The binder covered a largely helical surface on a STAS domain-containing protein from Chloroflexota, where exposed valine, alanine, isoleucine and methionine side chains lay beside an arginine and a serine. All structures were modelled, and effects on binding were estimated by computation rather than measured.

Target sequence: MIVAALAIHHSRRMNMDLVQTSQMQGNVPVTVFHIQDRINLSNYKLMEDAAKQAYENGTRDLVIDLSKTDSLTSIGIRALVAIYKLLGTDGGKHLKLAGVIPPMREMFNVAGITGFIEIYDTVDEAVASF

Starting 77-residue minibinder: MTYEELLATMPPEEQKRTKKAVKMLRRQIQLILEGYTFEEADEIAVAEDAAAGDGPMSDSEDTDVVDRLFQKFKARA

Predicted complex (target, then binder):
Amino acid sequence: MIVAALAIHHSRRMNMDLVQTSQMQGNVPVTVFHIQDRINLSNYKLMEDAAKQAYENGTRDLVIDLSKTDSLTSIGIRALVAIYKLLGTDGGKHLKLAGVIPPMREMFNVAGITGFIEIYDTVDEAVASF
Amino acid sequence: MTYEELLATMPPEEQKRTKKAVKMLRRQIQLILEGYTFEEADEIAVAEDAAAGDGPMSDSEDTDVVDRLFQKFKARA
């Protein structure tokens, strides 16, 4: 009973923590998503839905902080592109990435997304780039 | 290490599967950029790949190959 209760609490807590959102003021207001885990088939919709909800609530400029993300499958890459399309490019690029580890940056190069999604070393640099 | 250098370290059949999976991923991304939904782009790219005469590649097989490529980059980092 105690072991099962702990397992249930642990599982629920991890699912609720994928996207932590903060607001930063650069040259413009910027929403920041701090991704807390790897992105895969089981959770990519949480990231997409968070972006859609933020957009509906007035977000126009978004940074996704991937500094804690050590794995992102092809489905995660496609989800990032879907978010890029959601935000559009009127007035410039509205989706930027931060904290991408070197192997993941190479996967982004292979997928071809570095040609249109900007990547910065830090959240602060990404926010400042708007 | 570049993608091309990493690819050259693989057995020929793994190279072929990797190239095919990367081509499909790039196509899916292009379709999303053109305005197809995530699901529509997946269906279109799979259908185009099957029509190319190389035989179908399942979604699970495609996902496994791309994740394996990422793990190889991590091992070399």

Binder helices 2 and 4 supplied most of the interface. Each mutant carried replacements in the binder and was compared with the parent, the best design up to that point.

## Mutant 1

The replacements p.Val22Phe and p.Phe70Pro were made together. Val22 had touched target Val110, while Phe70 had rested against target Asp70, Ser71, Pro103, Met104 and Met107. The mutant scored far below the parent. Phe22 added target Met107 to its contacts, but Pro70 held none, and binder Phe73 and Lys74 lost packing. Proline probably disturbed helix 4, although its effect was not isolated.

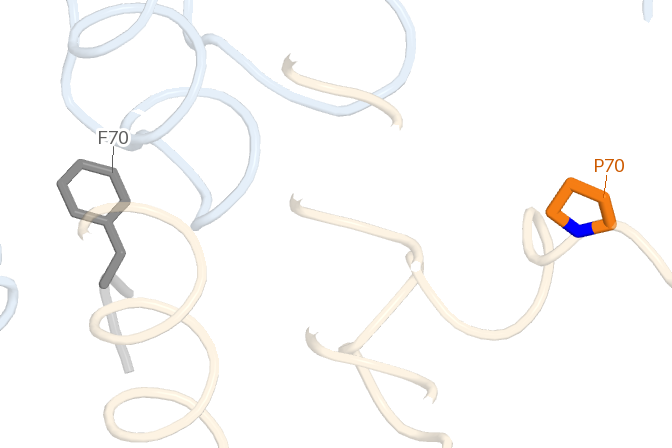
Replacement p.Phe70Pro, with the old binder overlaid on the new pose and no target residue near enough to draw; close-ups show old side chains gray, new ones orange and target residues blue. Each close-up shows one of several predicted models, with close polar atoms joined by dashes; the text counts only contacts that most of the models share.

## Mutant 2

Binder Met1, which only grazed target Glu106, was changed by p.Met1Leu. The calculation was indifferent, and the parent was kept. Leucine remained just as peripheral, which probably explained the result.

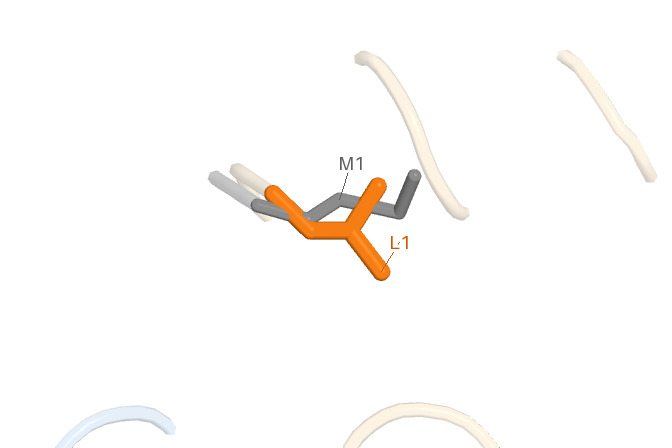
Replacement p.Met1Leu, with no target residue close enough to show.

## Mutant 3

This mutant combined p.Tyr3His and p.Ile32Asp. Tyr3 had lain against target Val110, and Ile32 against target Arg78, Val81 and Ala82. It scored about level with the parent and was set aside. His3 retained the Val110 contact and hydrogen-bonded to target Glu106, while Asp32 traded its packing for a salt bridge to Arg78. The polar gains may have offset the nonpolar losses.

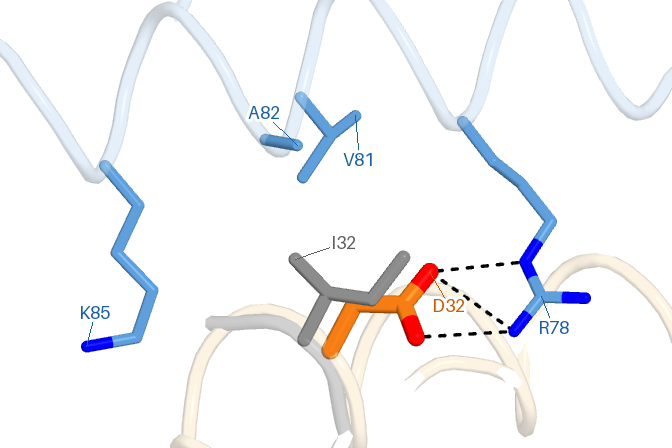
Replacement p.Ile32Asp beside target Arg78, Val81, Ala82 and Lys85.

## Mutant 4

The replacement p.Lys74Arg altered a residue that hydrogen-bonded to the backbone of target Asp70 and touched target Pro103. It was computed to be neutral, so the parent stayed. Arginine lost the proline contact but kept the hydrogen bond, suggesting that either basic side chain could serve.

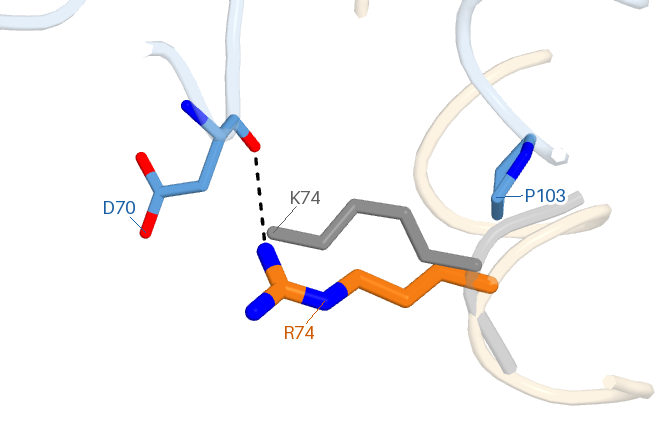
Replacement p.Lys74Arg with target Asp70 and Pro103.

## Mutant 5

In p.Tyr3Arg, the ring that lay on target Val110 gave way to a flexible, charged chain. The calculation disfavored this mutant. Arg3 found no stable partner. Since tyrosine and histidine had both reached Val110, a ring seemed better suited to covering that valine.

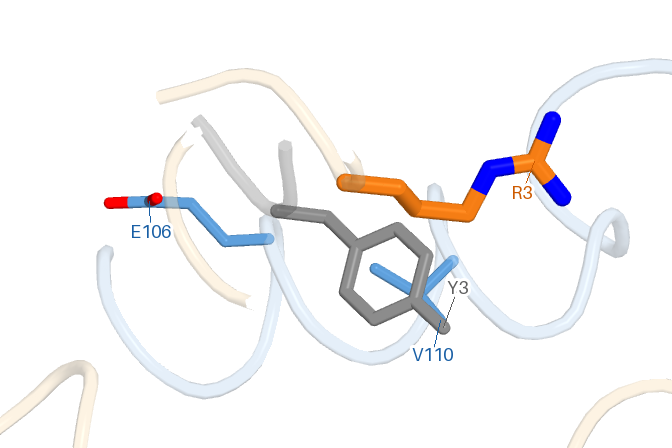
Replacement p.Tyr3Arg with target Glu106 and Val110.

## Mutant 6

Binder Asp42, in helix 3, formed a salt bridge with target Arg78 before being shortened by p.Asp42Ala. The mutant scored above the parent and took its place. Ala42 scarcely reached the arginine, but binder Asp59 now paired with it, and binder Thr63 hydrogen-bonded to target Ser74 and touched target Ile75. Removing the original partner may have freed Arg78 to engage helix 4.

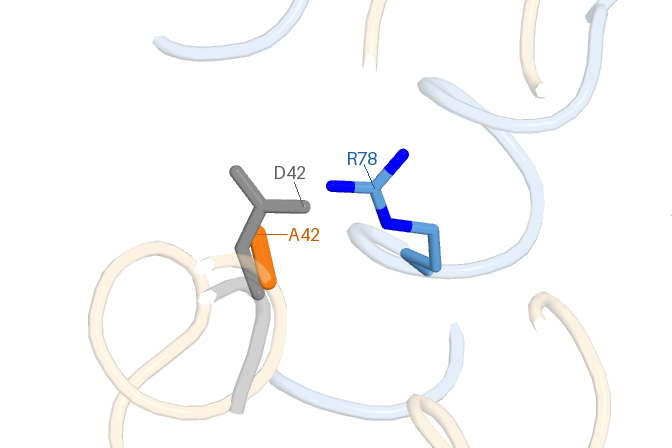
Replacement p.Asp42Ala near target Arg78.

## Mutant 7

Next came p.Ile29Leu in helix 2 and p.Phe38Ile in helix 3. Ile29 had contacted target Val81, Ala111, Ile113 and Phe116, and Phe38 had met target Tyr44, Ile75 and Arg78. The pair was computed to be favorable and was carried forward. Leu29 lay against target Ile77, Arg78, Val81 and Ala111, and Ile38 against target Tyr44, Arg78, Ala79 and Ala82. The reshaped hydrophobic side chains perhaps fitted the helix bearing Arg78 more closely, though neither could be credited alone.

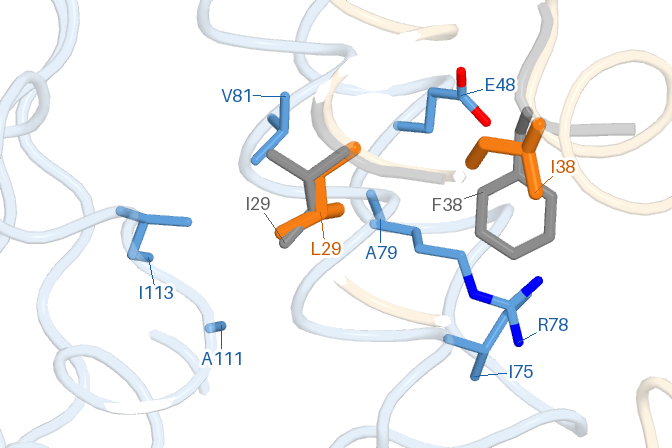
Replacements p.Ile29Leu and p.Phe38Ile among target Glu48, Ile75, Arg78, Ala79, Val81, Ala111 and Ile113.

## Mutant 8

Both p.Gln28Glu and p.Asp59Glu changed partners of target Arg78, which Gln28 had held by a hydrogen bond and packing, and Asp59 by a salt bridge. The combination scored below the parent. Glu28 gained a salt bridge to Arg78, but Glu59 disengaged, and binder Thr63 lost a hydrogen bond to Arg78 acquired in mutant 7. A new charge pair was evidently no guarantee of improvement, but the responsible replacement was not identified.

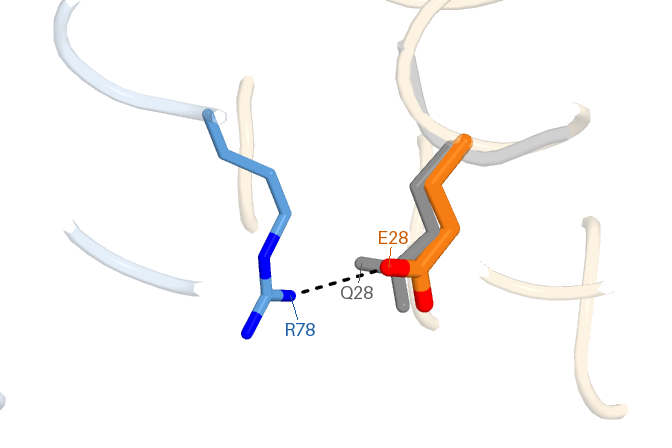
Replacement p.Gln28Glu beside target Arg78.

## Mutant 9

The replacement p.Phe70Val removed the ring spanning target Asp70, Ser71, Pro103, Met104 and Met107. The computed result hardly moved, and the parent was retained. Valine still touched both methionines, and binder Asp64 gained hydrogen bonds to target Ser74. A smaller nonpolar residue therefore appeared sufficient. Binder Asp59 and Thr63 again lost their bonds to target Arg78, so those losses alone might not have explained mutant 8.

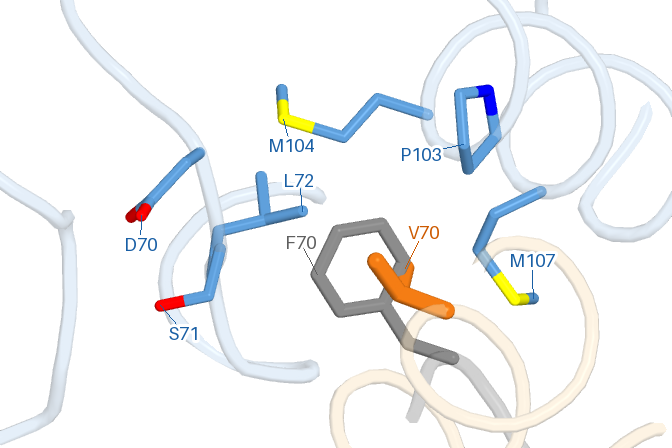
Replacement p.Phe70Val with target Asp70, Ser71, Leu72, Pro103, Met104 and Met107.

## Mutant 10

Here p.Met1Tyr accompanied p.Leu69Ala. Met1 had brushed target Glu106, and Leu69, in helix 4, had leaned on target Met107. The calculation strongly disfavored the pair. Tyr1 stayed peripheral, whereas Ala69 no longer held the target and binder Phe73 lost target Val110. Shortening the leucine was the likelier cause, as it may have left a gap in the hydrophobic packing.

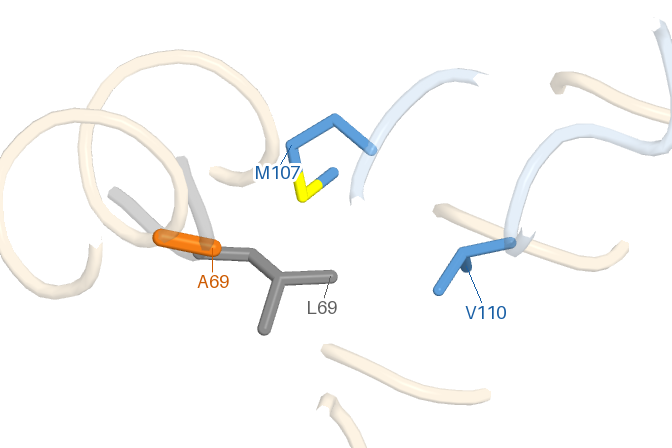
Replacement p.Leu69Ala with target Met107 and Val110.

## Mutant 11

Binder Phe73 covered target Pro103, Glu106, Met107 and Val110 until p.Phe73Ile was introduced. This mutant scored about the same as the parent and was not adopted. Isoleucine reached only Pro103 and Glu106. New polar links, from binder Asp67 to target Ser74 and from binder Lys74 to target Asp70, may have compensated.

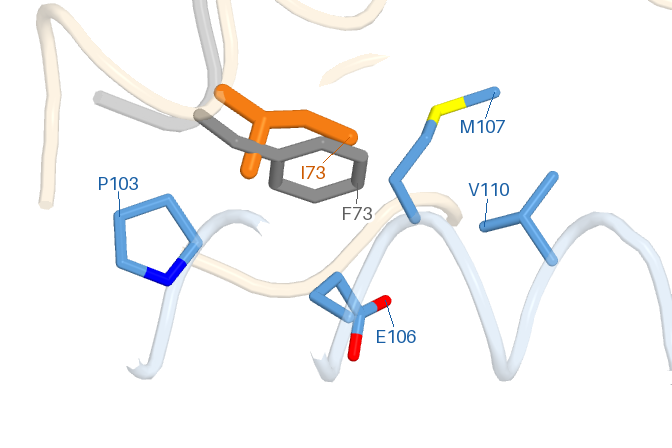
Replacement p.Phe73Ile facing target Pro103, Glu106, Met107 and Val110.

## Mutant 12

With p.Leu69Met, the leucine on target Met107 became an unbranched chain. The replacement was computed to be unfavorable. Methionine touched target Val110 as well as Met107, so its contacts did not explain the decline. Its greater flexibility may have carried a cost.

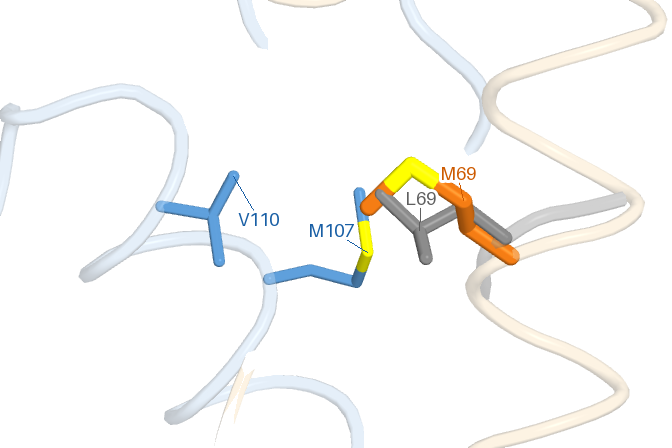
Replacement p.Leu69Met with target Met107 and Val110.

## Mutant 13

The replacements p.Leu25Trp and p.Gly35Gln were paired. Leu25, in helix 2, had sat against target Arg78 and Ala111, while Gly35, in a loop, had grazed target Lys85. The mutant scored far below the parent. Trp25 added target Ser74 and Ile77, Gln35 remained marginal, and binder Ile38 lost target Ala82. The indole may have crowded the interface, or the loop may have needed glycine's flexibility.

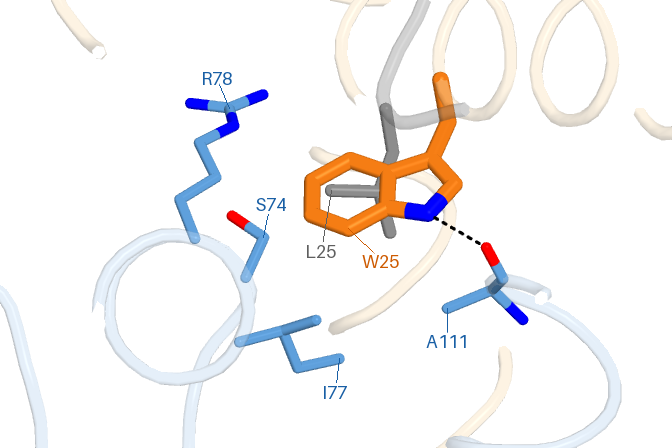
Replacement p.Leu25Trp among target Ser74, Ile77, Arg78 and Ala111.

## Mutant 14

In p.Leu25Pro and p.Leu69Trp, the first leucine had contacted target Arg78 and Ala111, and the second target Met107. Together they were computed to be highly unfavorable. The binder shifted, placing Pro25 against target Ser74 and Ile77 and separating binder Gln28 from Arg78. Trp69 hydrogen-bonded to the backbone of target Pro103 and touched target Glu106 and Met107. Both a proline within helix 2 and the bulk of tryptophan were plausible causes.

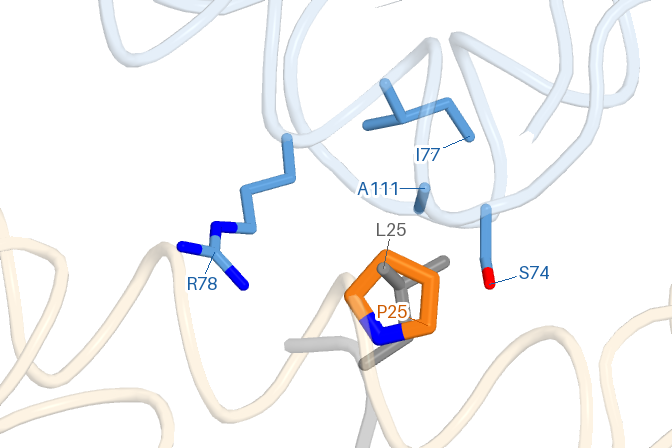
Replacement p.Leu25Pro with target Ser74, Ile77, Arg78 and Ala111.

## Mutant 15

The replacement p.Ile32Asp returned, now with p.Thr63Leu. Ile32 had packed against target Arg78, Val81 and Ala82, and Thr63 had hydrogen-bonded to target Ser74 and Arg78. The mutant was heavily disfavored by the calculation. Asp32 turned to target Lys85, and Leu63 made no lasting contact. Because Asp32 had been tolerated in mutant 3, loss of the threonine hydroxyl was a reasonable suspect, although the parent and the accompanying replacement both differed.

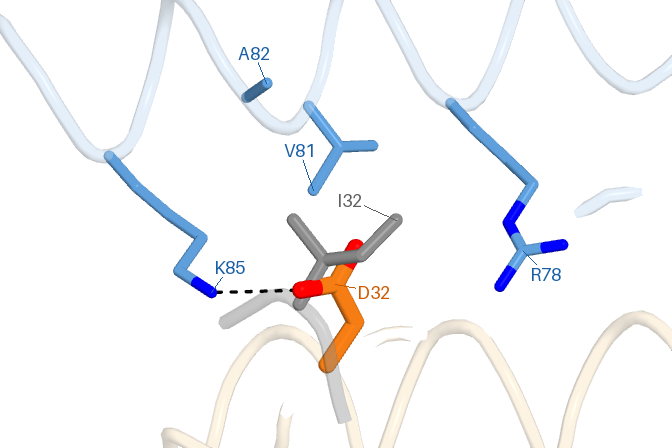
Replacement p.Ile32Asp with target Arg78, Val81, Ala82 and Lys85.

## Mutant 16

Binder Asp62, in helix 4, only skimmed target Ser74 before the replacement p.Asp62Gln. The calculation favored this mutant, which became the parent. Gln62 hydrogen-bonded to Ser74, and binder Glu39 gained a salt bridge to target Lys45. The longer, neutral side chain probably reached the serine more easily.

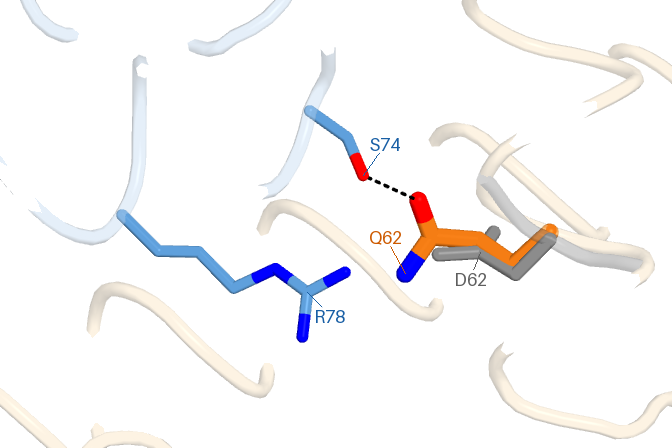
Replacement p.Asp62Gln near target Ser74 and Arg78.

## The resulting design

Mutant 16 was the best of the series. It carried p.Ile29Leu, p.Phe38Ile, p.Asp42Ala and p.Asp62Gln, scored far above the starting design, and had a confidently predicted interface.

Final sequence: MTYEELLATMPPEEQKRTKKAVKMLRRQLQLILEGYTIEEAAEIAVAEDAAAGDGPMSDSEQTDVVDRLFQKFKARA

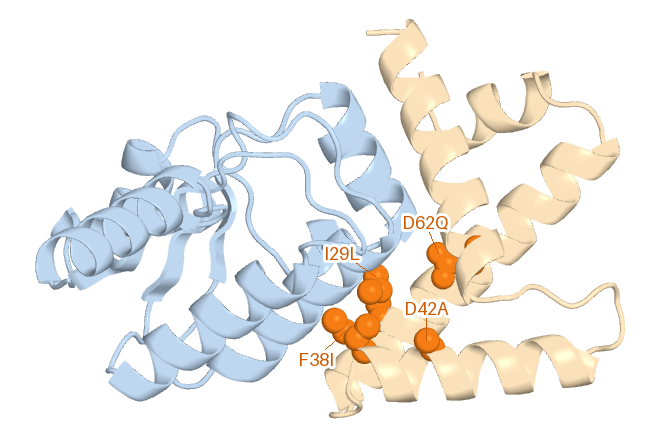
The final complex, with the target pale blue, the binder pale orange and side chains that differ from the start as orange spheres.

## What the predictions favored

Around target Arg78 and Val81, the predictions favored medium-sized aliphatic side chains: leucine at binder positions 25 and 29, and isoleucine at 32 and 38, although all were varied only in pairs. On the patch around target Met107 and Val110, they favored leucine at binder position 69 and a ring at position 3. Binder positions 70 and 73 each tolerated a smaller hydrophobic residue.

Target Arg78 and Ser74 were best served by polar partners at binder Gln28, Asp59, Gln62 and Thr63, with alanine preferred over aspartate at position 42. The calculations argued against arginine at binder position 3 and methionine at 69. Less directly, the paired mutants warned against proline in the interface helices, tryptophan at 25 or 69, alanine at 69, and loss of the hydroxyl at 63.